# Side-chain substitutions in a nanobody against a DUF3592 domain-containing protein

Target, a DUF3592 domain-containing protein from Xanthomonadaceae: MIFLGKPTRAKNALFAALCFLLSGMMFYSWAMFEGIPARTELRPASGRVTWVQDGKYGIKFALDGVPKSFDYASKGNAMGLVHDALSRPDRPVVTVLYDPSNPGGPIYSKDIYYGVFELSIAGKPFRSHVEIAEAWQTDENLAVWLGSFFVLGGIYLAWAAFHNRGAT

Starting nanobody, numbered sequentially along the chain: QVQLQESGGGLVQPGGSLRLSCAASGSVSSKNVMGWYRQTPGNQRELVATITSGGSIDYADSLKGRFTISRENAENTVYLQMNSLKPEDTAIYYCKYVKYIGPHNNIPYWGQGTQVTVSS

Modelled complex:
């Protein structure tokens, strides 16, 4: 950009407005975040893993003898550990706490994926409710940092649009 | 926005029965989940029962067999039949409506709560 000539006043003003819009959306997302469901609002399910599928936003899986499918959301930095644990060739018994009030899946499909908010493997805690709550909160806190970055970028671009008025 | 109207709470003797109802109105969706949760002072809200628009039901294990959830989809109304009530069932019962918009867009709505008191 620097070596391609000067940005126009209109271009800088447009990008400033976009930055402020994106910042507003990110702060709104953070302000509206209420956390994960309390453990008392969740139900248990147990079984051996029948299949595991990585997705863009989480790990989908099912348990033997359980007529529900589950989704471990990709929050924080534990997704690789969870994938490896669910994919173990010895197929340990997995116990999850899931939210029955928030079934996901395609609008036109009966495929329903329930969010998982605690995970135990072979009777041992693997991802606690607190750890998952912290992972979700950490990812929402990133919205504050990104929103602040876009505020600063928007201020700079608005200043540049105002300052460049003499160059046009 | 969804508005929830709860009714059917009150005072009952141990061993008695109550039927709670909750009607959802406003910008409702065809794919949704309705349910009942309860809370006592100083404790976290706990699941009682849920029912999806497709008829799939979940109960808290400790309440299975005494409580029955059902719904009338044409009126977006959910019912909780509570039988064999015990003093431990005394709580504020909240209706929940979860509006399903898309794979990552569920919007929860909560009722104001209705008091259920089981007294000796």

All structures and binding effects described here are computed, and none has been tested experimentally.

1. K96Q greatly reduces predicted binding relative to the starting design. K96, at the base of CDR3, lies against target S101 and hydrogen-bonds to it. With the shorter, neutral glutamine there is no reliable model of the complex, which suggests that lysine's reach or charge matters here.

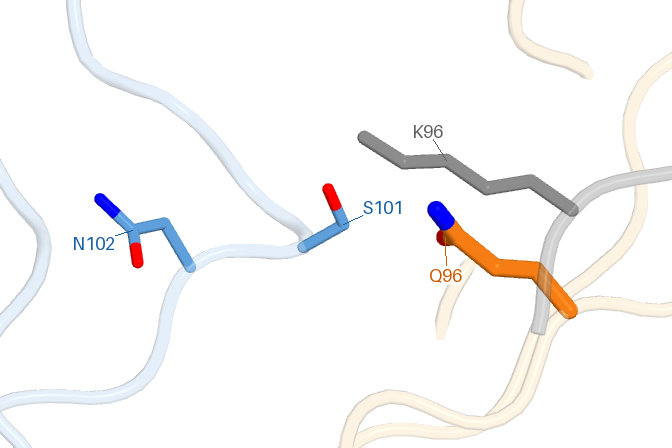
K96Q near target S101 and N102, with the old side chain gray, the new one orange and target residues blue. Here and below, any dashes link polar atoms that lie close in one sampled model; the text goes by what most predictions agree on, which may be fewer bonds.

2. Y100L leaves predicted binding about unchanged. In CDR3, the tyrosine rests against target G104 and I107 and hydrogen-bonds to the backbone of G105, whereas leucine meets target P103 and I112. Elsewhere, binder S56 gains contact with target Y114, while the framework loses its hold on target E41. These exchanges appear to cancel, and the starting design remains the running best.

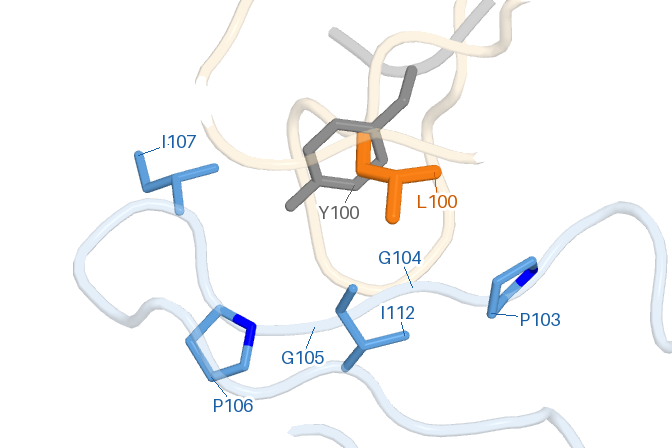
Y100L with target P103, G104, G105, I107 and I112.

3. N106K is strongly disfavored by the calculation. This CDR3 asparagine only grazes target N102 and P103, yet the lysine variant cannot be placed on the target with confidence. Such light contacts do not explain so large an effect.

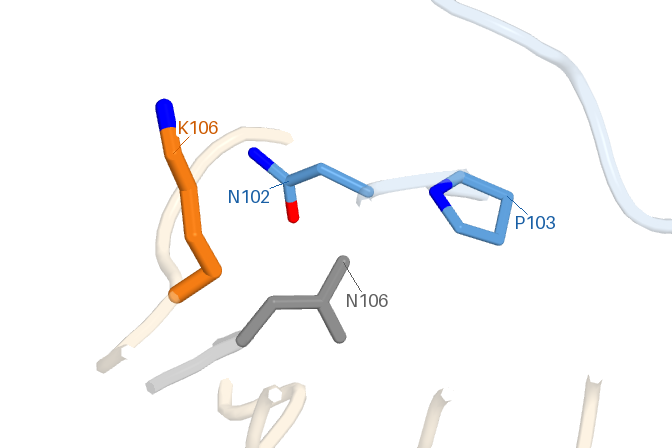
N106K beside target N102 and P103.

4. With Y100S, predicted binding is essentially unchanged. Serine gives up the tyrosine's contacts and touches target P103, while binder P103 forms a main-chain hydrogen bond with target G105. The aromatic ring seems dispensable, perhaps because the loop finds other ways to meet the target.

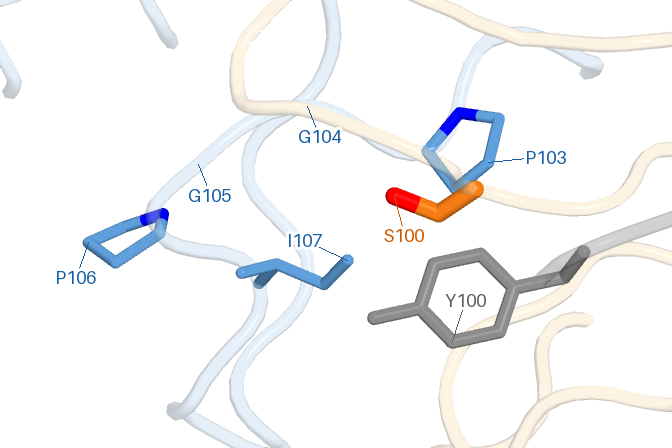
Y100S with target P103, G104, G105 and I107.

5. Y100I improves predicted binding and becomes the running best. Isoleucine loses the hydrogen bond to target G105 but sits against target P103, G104 and I112. New hydrogen bonds join binder G102 to target G105, binder K96 to target N102, and binder I57 to target K68, although the framework contacts with target E41 are lost. Leucine is similarly hydrophobic and brought no gain, so the advantage may lie in isoleucine's β-branched shape and how it sets the loop.

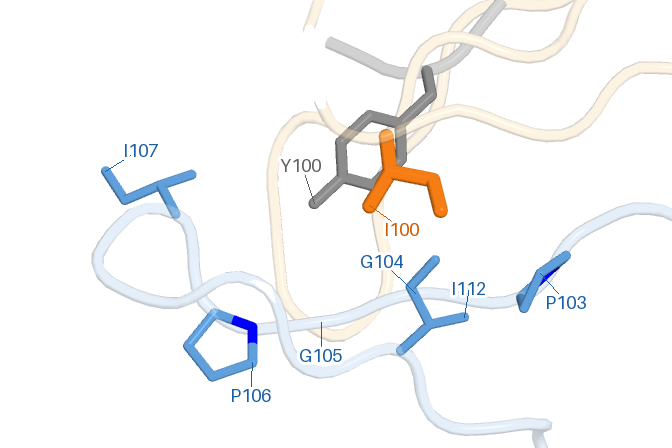
Y100I among target P103, G104, G105, I107 and I112.

6. D58I sharply reduces predicted binding. D58, in CDR2, forms salt bridges with target R43 and K68, hydrogen-bonds to Y98 and lies against P100. Isoleucine can supply neither the charge nor the hydrogen bond, and no dependable pose emerges. This basic patch probably needs an acidic partner.

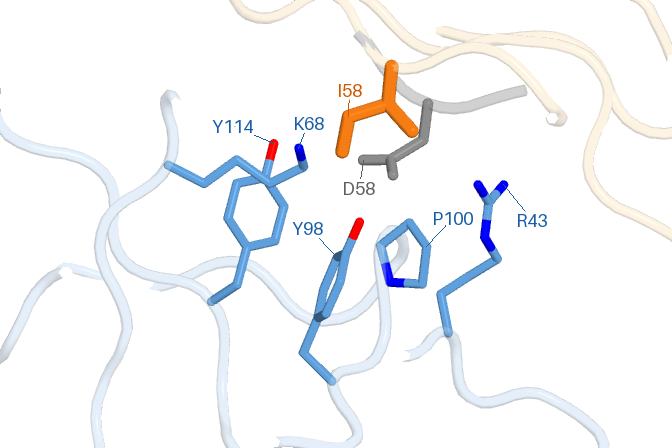
D58I facing target R43, K68, Y98 and P100.

7. The calculation favors V33L/P108K, and both substitutions are carried forward. In CDR1, V33 touches target P103, and the longer leucine reaches S101 as well. In CDR3, P108 has no consistent partner, and lysine only brushes target N102. Binder S56 also switches its hydrogen bond from target Y114 to the backbone of P67. Fuller packing at position 33 is a plausible cause, but the two effects cannot be separated.

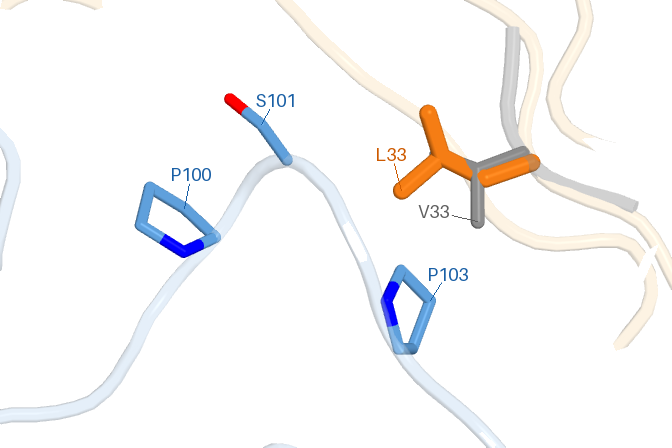
V33L against target P100, S101 and P103.

8. Predicted binding is reduced by Y59W/P103A. Position 59 in CDR2 bonds to target R43 through its backbone, and tryptophan preserves this. In CDR3, P103 rests against target Y57, while alanine only skims target D71, G104 and G105. Losing the proline's packing and rigidity could be the cost, though the tryptophan may contribute.

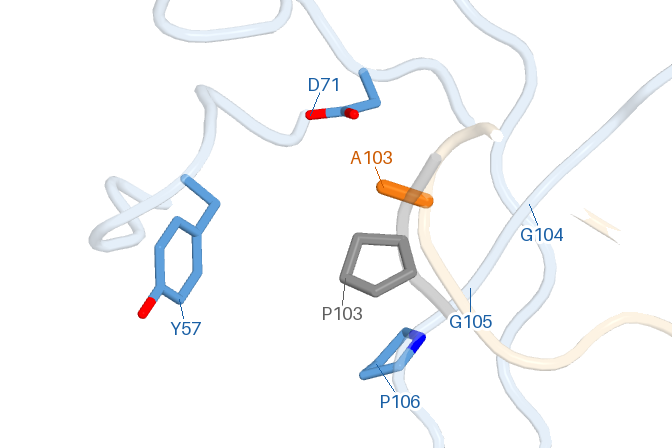
P103A near target Y57, D71, G104 and G105.

9. T52M/S53A/G102F lowers predicted binding by a large margin. In CDR2, T52's packing against target I112 gives way to glancing methionine contacts, and alanine loses S53's light touch on the same residue. F102 meets target I107 but lacks the glycine's main-chain bond to G105. The whole nanobody shifts, gaining framework contacts with target T40 and E41 while binder K31 loses its hydrogen bonds to the backbone of target G105, P106 and S109. The added bulk may be displacing it, but no single substitution can be blamed.

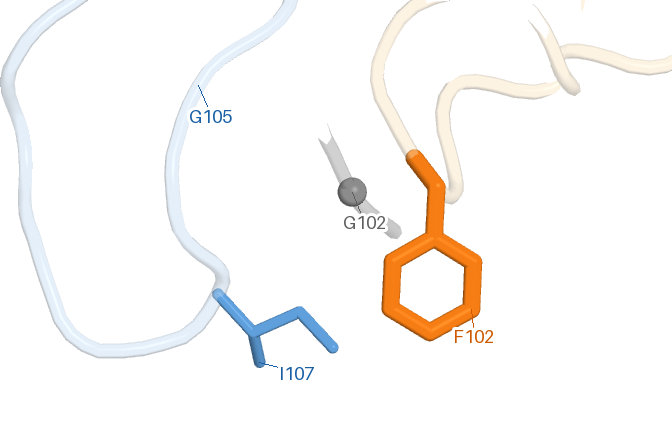
G102F beside target G105 and I107.

10. H104R makes little difference to predicted binding and is not kept. The CDR3 histidine lies against target Y57, A73 and W136, hydrogen-bonding to D71 and the backbone of Y57. Arginine keeps the contact with W136 and bonds instead to the G35 backbone and, through its own main chain, to target N102. This looks like an even trade.

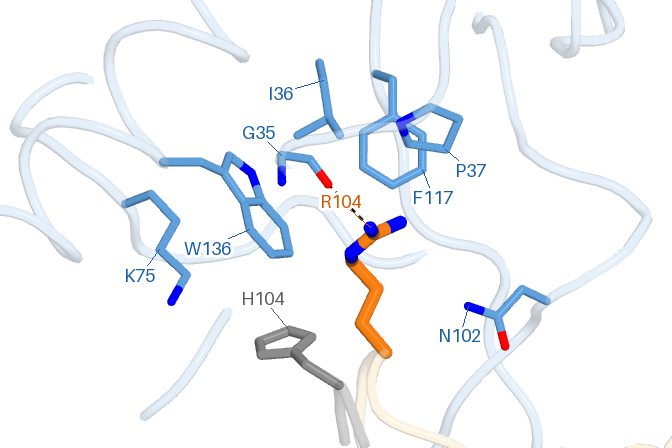
H104R with target G35, P37, N102 and W136.

11. G102M/H104R/N105R improves predicted binding, giving a new running best. M102 loses the glycine's bond to target G105 and finds no lasting partner. R104 leaves the histidine's site around target Y57 and D71 to lie against F33, P37, F117 and W136, with a salt bridge to D99 and hydrogen bonds to the backbone of E34 and G35. Position 105, previously unengaged, now lies along target S29, M32 and F33, hydrogen-bonds to S29 and E34, and forms a salt bridge with E140.

Arginine suits such a surface because its aliphatic stem can cover nonpolar groups while its tip reaches a carboxylate. Since H104R alone was neutral, the gain seems to need one or both of the accompanying substitutions. R105 is the obvious candidate, though replacing the glycine could also reshape the loop.

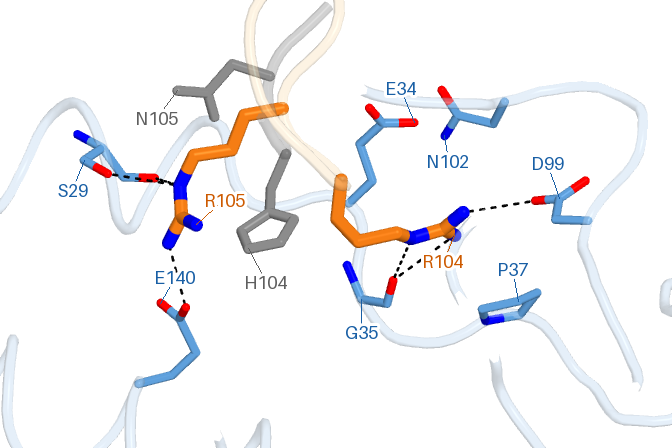
H104R and N105R, with the old binder laid onto the new pose, near target S29, E34, G35, P37, D99 and E140.

12. L33Y/S56T is heavily disfavored in the calculation. Tyrosine keeps the leucine's contacts with target S101 and P103, adding N102 and a hydrogen bond to the S101 backbone. In CDR2, threonine still touches target K68 and Y114 but loses the serine's bond to the P67 backbone. Binder D58 also loses its salt bridge to target K68, and binder I100 its contact with target P103. Either larger side chain may be disturbing neighboring interactions that are worth more than the new ones.

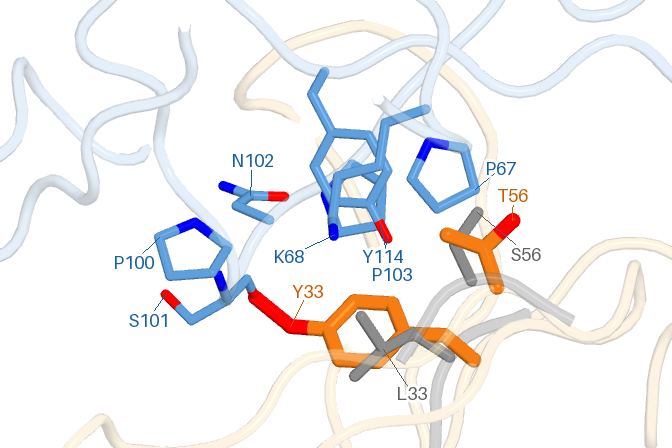
L33Y and S56T with target P67, K68, S101, N102, P103 and Y114.

13. K31P/D58Y/R105L reduces predicted binding. In CDR1, proline still touches target K110 and I112 but lacks K31's hydrogen bonds to the backbone of P106 and S109. Y58 hydrogen-bonds to target R43 but gives up the salt bridges to R43 and K68. L105 retains none of the arginine's contacts, although binder R104 takes over the pairing with target E140. Each substitution removes polar interactions, and their shares of the loss are unknown.

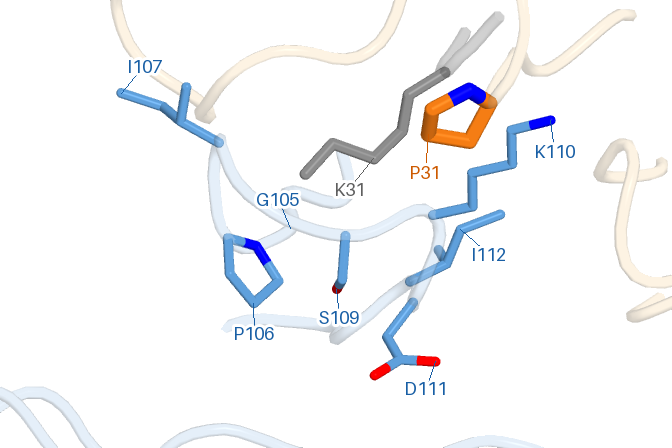
K31P beside target P106, S109, K110 and I112.

14. Predicted binding is about the same after I101Y. Isoleucine and tyrosine alike make only marginal contact with target G105 and I107, so this CDR3 position probably contributes little. The running best keeps its isoleucine.

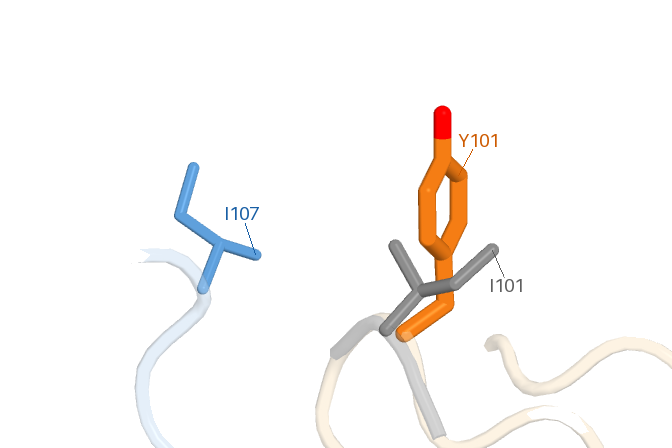
I101Y near target I107.

15. T52M/K108Y greatly reduces predicted binding. In the running best, T52 sits against target I112, and K108 now forms a salt bridge with target E34. The variant yields no trustworthy pose. Tyrosine cannot replace that charge pairing, and methionine at 52 also featured in the large loss at step 9, but neither substitution is tested alone.

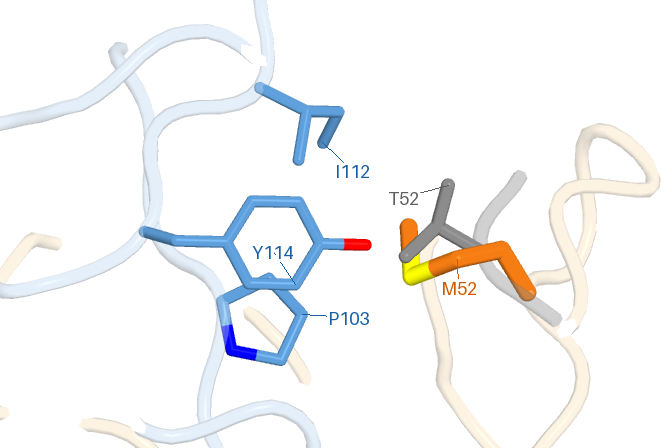
T52M with target P103, I112 and Y114.

The best design overall comes from step 11 and carries V33L/Y100I/G102M/H104R/N105R/P108K. Its predicted binding is greatly improved over the start, and its interface is modeled with confidence.

Final nanobody: QVQLQESGGGLVQPGGSLRLSCAASGSVSSKNLMGWYRQTPGNQRELVATITSGGSIDYADSLKGRFTISRENAENTVYLQMNSLKPEDTAIYYCKYVKIIMPRRNIKYWGQGTQVTVSS

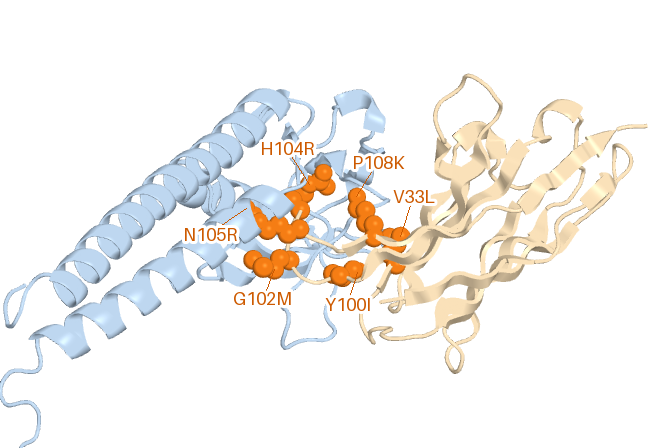
The final complex, with the target pale blue, the binder pale orange and side chains that differ from the start shown as orange spheres.

Against this target, the predictions favor an acidic residue at binder position 58, facing target R43, K68 and Y98. They favor long, basic side chains in CDR3: arginines at 104 and 105, which cover the nonpolar surface around target F33 and reach D99 and E140, and lysine at 108, opposite target E34. Along the target loop from S101 to I112, the preferred arrangement has isoleucine at binder position 100, leucine at 33, and lysine at 31 bonding to the target's backbone. Binder K96 and N106 are best retained, as glutamine and lysine, respectively, were strongly disfavored in the starting design, while position 101 accepts isoleucine or tyrosine.

The calculations argue against removing the charge at 58 and, less conclusively because the substitutions came in groups, against enlarging T52 or S56, placing an aromatic ring at 33 or 102, or replacing binder K31, P103, R105 or K108 with uncharged alternatives like those tried here.